Engineer: The target is heat shock protein Hsp20 from Pyrobaculum.

Target sequence: MEEIKKMIEELSRSFQKMVEDLKKEYRLSEEGEEVKVEIDMPGLEPSDIALSVTKDGTGIRAEGSRGDRRYSKFIRLPVKIDPSTVSALYRNGVLIITAKKVKEEEIRIPVRG

Starting minibinder: SEKVMRKAVAFLKREAAKLRKRLLQAIKEYRQSEGDPDEGIKALLQFVKDGIADLERKVEAELAKLEAEDAAENAS

Computed backbone of the complex, before any changes:
């Protein structure tokens, strides 16, 4: 019984680590008005990669394949970006995506008297 | 007994392999999902928690069954 319980505890920790490690498949950072996303996609050429941004600027979809390698990742962004400002560079097996945030501004409503 | 424990461990390994397969499929679906990634990770952690609890129940039931069978064999 004690051996069985230990084996189950180890399995639980191993599965939890598999899930926690999913957070490491990409890196997202914000600096000022820019958002940068880095996705590990080794073994491709730039022409193998399809990159798109949702119309509302809240998501990025990256897909790519070459031979037996296949990558598909959707990334929900924490802020809205301007799709027209997106640029992408693939270097050393990493897809690097940068974009500008959309500014949200308050609209002043004039009060008449 | 050593025989009972060996059988229980074999059963655990088979059921664990099934759970691992289901987890890998759930991870594949997570990677393609357009939902909130934080909610997706949370759902996967809950899936693991529930799956481990179910596995533990199955192993406990199997161990009880194996102990009963072993006792019956030794009583004859």
């Amino acid at each position: 019984m004690e051996e069985i319980k230990k084996m189950i505890e180890e399995l639980s920790r191993s599965f939890q680590k598999m899930v926690e490690d999913l957070k490491k498949e990409y890196r997202l950072s914000e600096e000022g008005e820019e958002v940068k996303v880095e996705i590990d996609m080794p073994g491709l050429e730039p022409s193998d990669i399809a990159l798109s941004v949702t119309k509302d600027g809240t998501g990025i979809r990256a897909e790519g394949s070459r031979g037996d390698r296949r990558y598909s990742k959707f990334i929900r962004l924490p802020v809205k970006i301007d799709p027209s400002t997106v640029s992408a560079l693939y270097r050393n097996g990493v897809l690097i995506i940068t974009a500008k945030k959309v500014k949200e501004e308050e609209i002043r409503i004039p009060v008449r008297g | 007994s050593e025989k009972v424990m060996r059988k229980a461990v074999a059963f655990l390994k088979r059921e664990a392999a099934k759970l691992r397969k289901r987890l890998l499929q759930a991870i594949k679906e997570y990677r393609q999902s357009e939902g909130d990634p934080d909610e997706g990770i949370k759902a996967l952690l809950q899936f693991v928690k529930d799956g481990i609890a179910d596995l533990e129940r199955k192993v406990e039931a199997e161990l009880a069954k194996l102990e009963a069978e072993d006792a019956a064999e030794n009583a004859s």

Analyst: Every structure and binding effect here is computed, not measured.

Engineer: The first step is V9->T, in the binder's first helix, where valine rests against target M7. What happens?

Analyst: Predicted affinity is higher, so this becomes the template, the best design so far and the base for further mutation. T9 still meets M7, and binder L12 now reaches target I4. Threonine resembles valine in shape, so a subtle packing shift may be responsible.

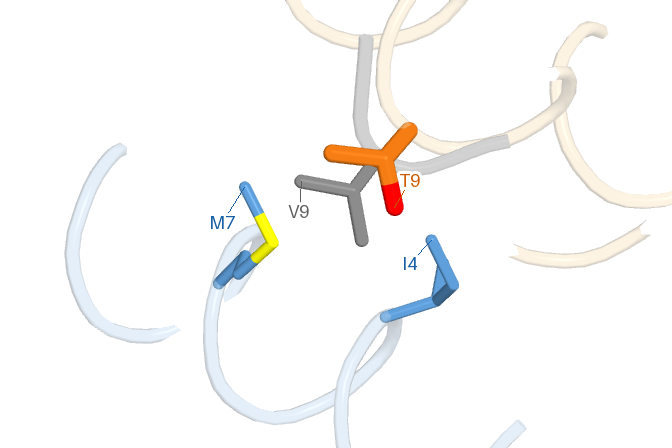
V9->T, with the old side chain gray, the new one orange, and target I4 and M7 blue. The close-ups each come from a single predicted structure, whose polar contacts are dashed; a bond that most other predictions lack is treated as absent in the text.

Engineer: In the second helix, L45 touches target V19. What about L45->Y?

Analyst: It is predicted to be neutral, and the template keeps leucine. Tyrosine also touches V19, and binder Y30 gains a hydrogen bond to target K73, without evident benefit.

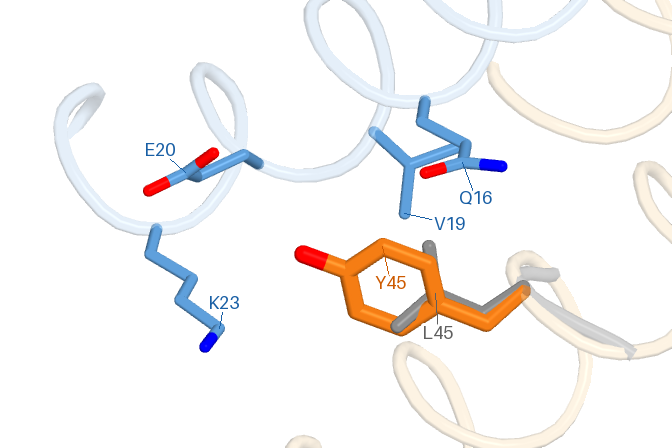
L45->Y with target Q16, V19, E20 and K23.

Engineer: R31, late in the first helix, has a salt bridge to target E25 and a backbone hydrogen bond to target F74. How does R31->Y fare?

Analyst: Computed binding goes down sharply. The ring lies against target L22, F74 and R76, but both polar links disappear, and binder P37 leaves R76. Aromatic packing apparently cannot replace them.

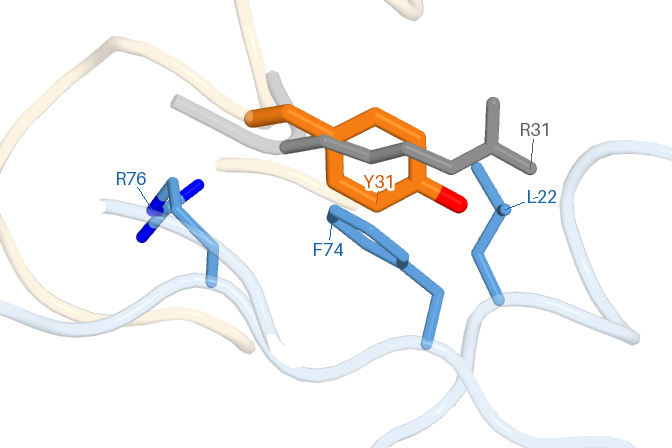
R31->Y with target L22, F74 and R76, the old binder overlaid on the new pose.

Engineer: And I27->W, where the first helix meets target L22?

Analyst: The modelled interaction gets much weaker. Tryptophan still touches L22, but binder Y30 loses that contact, binder R31 loses its backbone bond to target F74, and binder L12 leaves target I4. The bulky ring probably pushes the partners out of alignment.

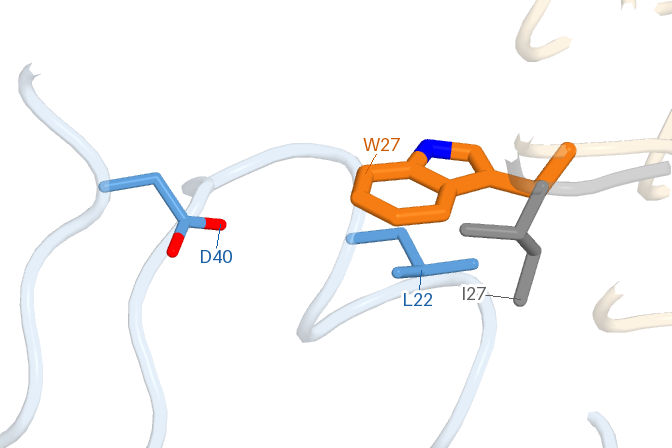
I27->W with target L22 and D40, the old binder overlaid on the new pose.

Engineer: In the binder's loop, E34 forms a salt bridge with target R61 and leans on target F74. What does E34->D do?

Analyst: Predicted affinity is lower. The F74 contact survives, but the salt bridge goes, as does binder R31's backbone bond to F74. Aspartate keeps the charge but may be too short to reach R61.

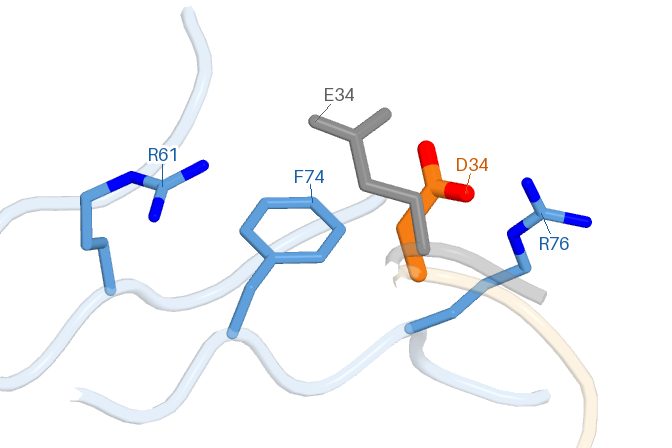
E34->D with target R61, F74 and R76.

Engineer: What about R31->Q, at the arginine linked to target E25 and the F74 backbone?

Analyst: That mutation is predicted to be deleterious. Glutamine only grazes its target neighbours, including E25 and F74. Although polar, it cannot form a salt bridge, which likely contributes to the loss.

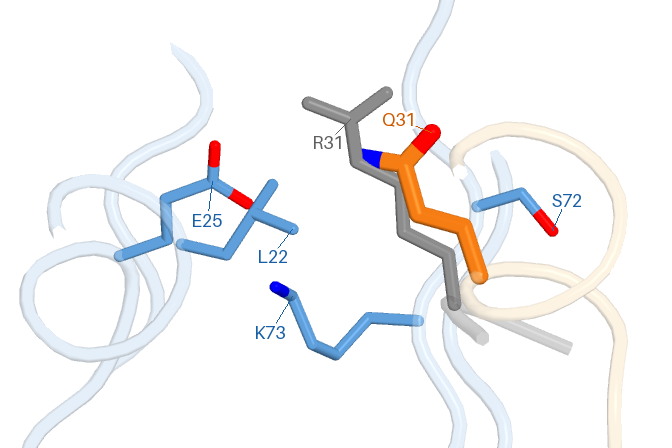
R31->Q with target L22, E25, S72 and K73.

Engineer: I41, in the second helix, sits against target V19, L22 and K23. How does I41->V compare?

Analyst: Computed binding goes down, so isoleucine stays. Valine retains only K23. Binder I27 gains target M18, but binder L12, L24 and P37 each lose a contact. Removing a single carbon seems to leave this patch underfilled.

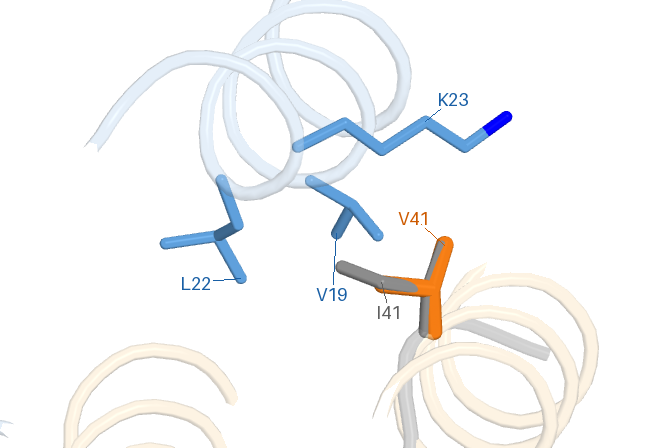
I41->V with target V19, L22 and K23.

Engineer: E34->G removes the loop side chain that pairs with target R61 and touches target F74. What follows?

Analyst: The modelled interaction gets stronger, and G34 enters the template. Its backbone hydrogen-bonds to target R61 and the target S72 backbone. Binder R31 switches its backbone bond from F74 to S72, binder Q32 meets target R70, and binder D36 forms a salt bridge with target R76. Binder P37 and I41 give up target R76 and V19, respectively. Glycine's flexibility probably lets the loop settle differently along the target's strands.

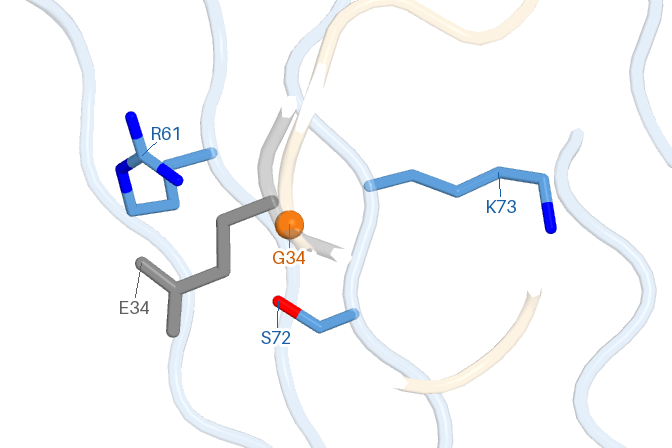
E34->G with target R61, S72 and K73, the old binder overlaid on the new pose.

Engineer: Its loop neighbour G35 bonds backbone to backbone with target F74. What about G35->M?

Analyst: Predicted affinity is lower. Methionine only brushes F74, the backbone bond is gone, and binder D38 loses a hydrogen bond to target Y26. Those lost bonds may explain the drop.

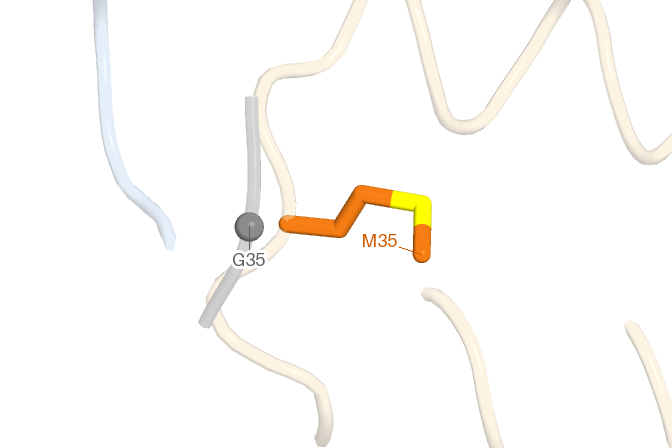
A close view of G35->M.

Engineer: Back in the first helix, L24 now only skims target M18. Does L24->Q matter?

Analyst: Computed binding is about level, so L24 remains. Glutamine skims M18 too, suggesting that this position depends little on hydrophobic packing.

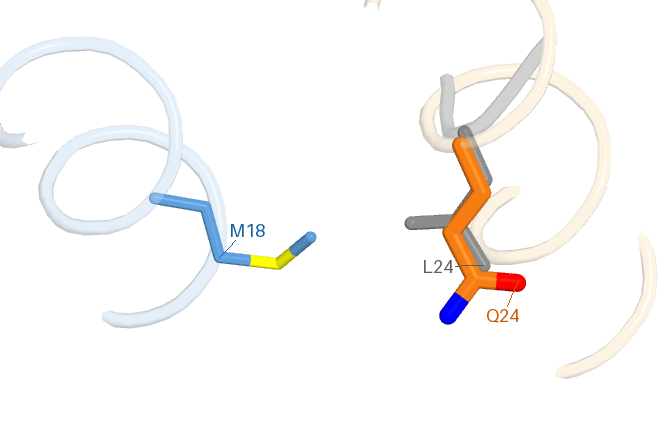
L24->Q with target M18.

Engineer: And K13->R, at a first-helix lysine with marginal contact to target M7?

Analyst: It is predicted to be neutral and is not kept. Arginine preserves both the charge and the faint contact, so the target presumably sees little difference.

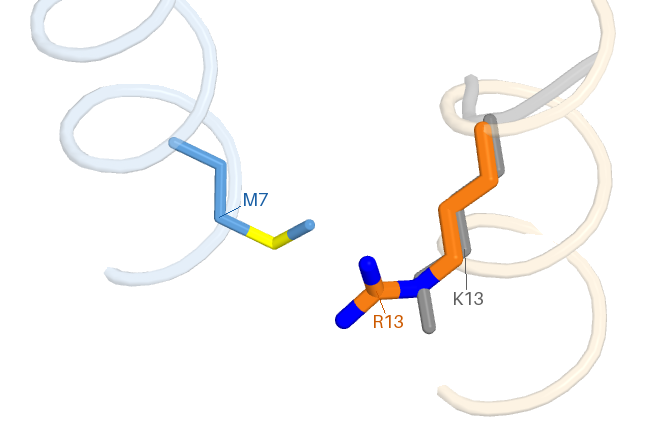
K13->R with target M7.

Engineer: The backbone of loop residue G34 holds target R61 and S72. What does G34->K bring?

Analyst: Predicted affinity is far lower. The R61 bond persists, but position 34 loses S72. Although binder S33 picks up S72 and binder I41 regains target V19, binder P37 leaves target Y26 and I75, and binder D38 loses its Y26 bond. Lysine probably cannot adopt glycine's backbone shape, displacing the start of the second helix.

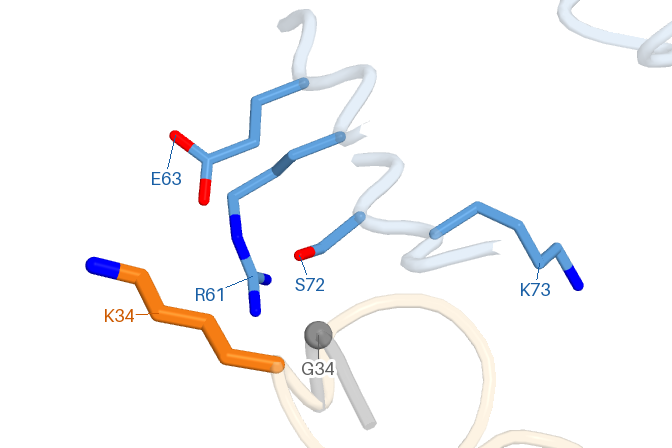
G34->K with target R61, E63, S72 and K73.

Engineer: P37 starts that helix, against target Y26, K73 and I75. How does P37->A fare?

Analyst: This step is predicted to be beneficial, and A37 joins the template. Alanine keeps Y26 and K73, loses I75, and adds a hydrogen bond to the target F74 backbone. Binder I41 also reaches Y26. Unlike proline, alanine has a backbone NH to donate, a plausible source of the gain.

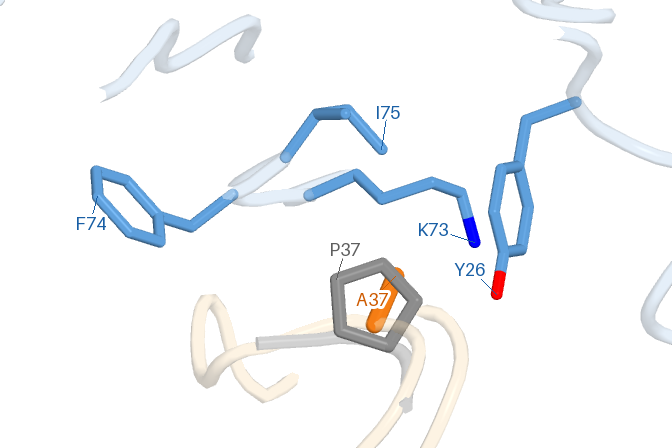
P37->A with target Y26, K73, F74 and I75.

Engineer: Further along, L45 now touches target V19 and E20. What about L45->F?

Analyst: The modelled interaction is about as strong, so leucine stays. Phenylalanine keeps both contacts and adds target Q16 and K23. These polar neighbours may offer a ring little reward, which fits the tyrosine result too.

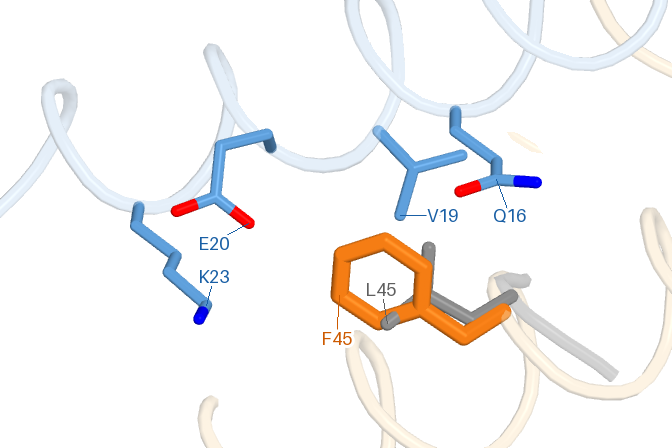
L45->F with target Q16, V19, E20 and K23.

Engineer: In this template, first-helix L24 rests on target M18. What happens with L24->Y?

Analyst: Predicted affinity hardly moves, and the template stands. Tyrosine keeps M18, which binder I27 now touches as well. As with glutamine, the position looks tolerant.

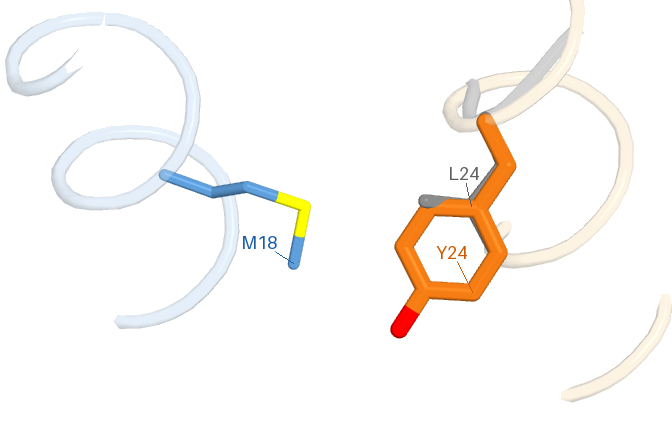
L24->Y with target M18.

Engineer: Beside it, L23 contacts target F15 and M18. And L23->I?

Analyst: Computed binding holds steady, so L23 is retained. Isoleucine keeps F15 but loses M18, while binder I27 picks up M18 and binder I52 picks up F15. The surrounding packing may compensate.

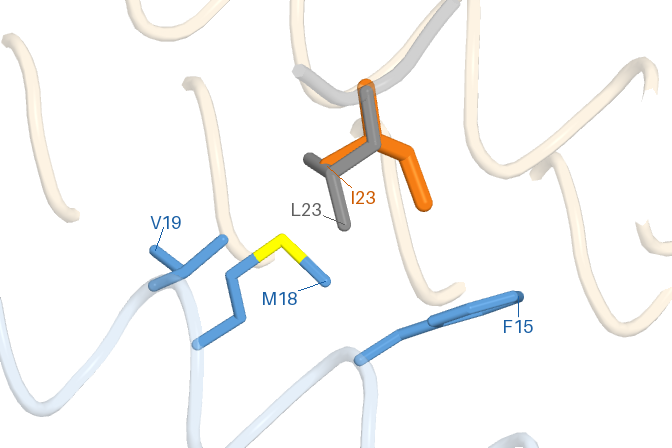
L23->I with target F15, M18 and V19.

Engineer: R31 now pairs with target E25 and bonds to the target S72 backbone. What does R31->E do?

Analyst: It is predicted to be strongly deleterious. The backbone bond survives, but glutamate puts a negative charge beside E25, likely turning attraction into repulsion. Tyrosine, glutamine and glutamate all lose the salt bridge, which points to the value of arginine's charge.

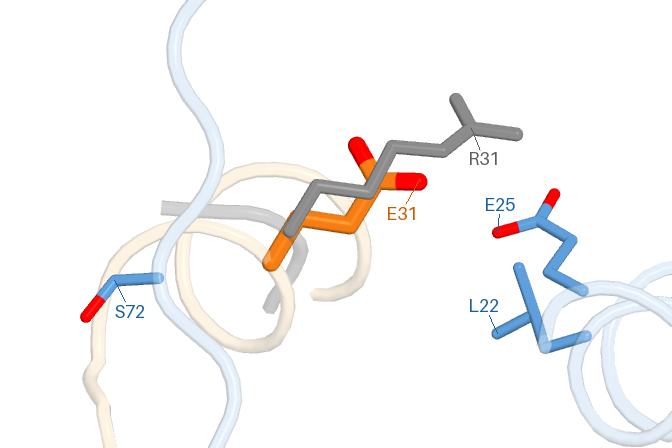
R31->E with target L22, E25 and S72.

Engineer: Loop residue G35 now only grazes target F74. How about G35->I?

Analyst: Predicted affinity is essentially unchanged, and glycine stays. Isoleucine also grazes F74, while target M18 trades binder L24 for I27. Unlike the earlier methionine mutation, this one has no backbone bond at position 35 to lose, perhaps because binder A37 now supplies it.

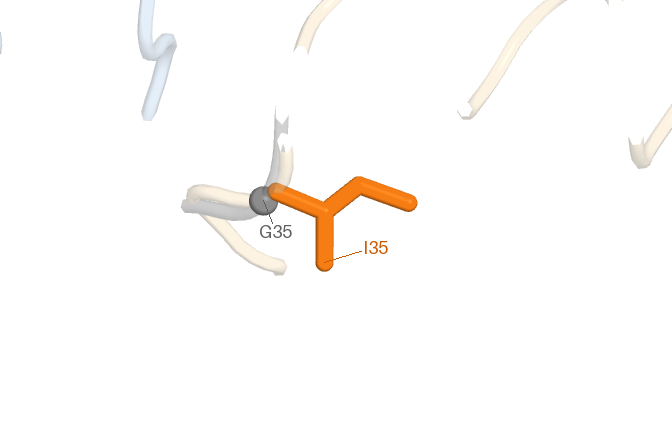
A close view of G35->I.

Engineer: Which design comes out best overall?

Analyst: The one carrying V9->T/E34->G/P37->A. Its predicted affinity is far higher than the starting design's, and its interface is modelled with confidence.

Final sequence: SEKVMRKATAFLKREAAKLRKRLLQAIKEYRQSGGDADEGIKALLQFVKDGIADLERKVEAELAKLEAEDAAENAS

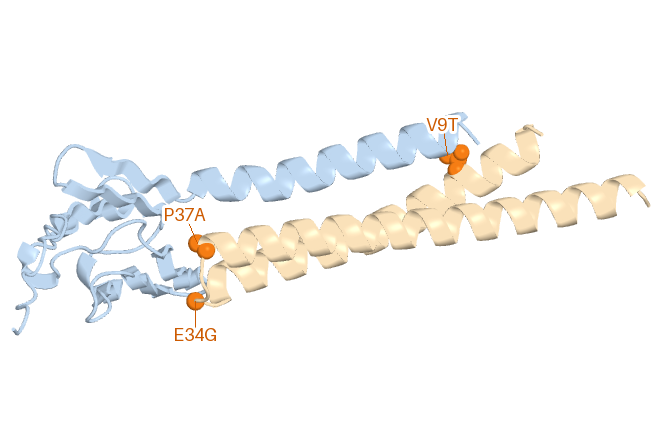
The final complex, with the target pale blue, the binder pale orange, and the side chains changed by V9->T/E34->G/P37->A as orange spheres.

Engineer: What does this target want from a binder?

Analyst: The predictions favor a largely hydrophobic face along the target's helix. Binder M5, T9 and L12 cover target I4, M7 and I8; binder L19, L23 and V48 surround target F15; and binder I27 and I41 meet target L22. Size seems to matter there, with isoleucine preferred over tryptophan at 27 and valine at 41.

They also favor arginine at binder 31, opposite target E25, and a backbone able to hydrogen-bond along the target's strands. Glycine at binder 34 engages target R61 and S72, and alanine at 37 engages target F74. Alongside, binder D36 and D38 pair with target R76 and Y26.

The changes to avoid are removing or reversing the charge at binder 31, replacing glycine at 34, and restoring proline at 37. The substitutions tried at binder 13, 23, 24 and 45 make little difference to predicted affinity, even when they add contacts.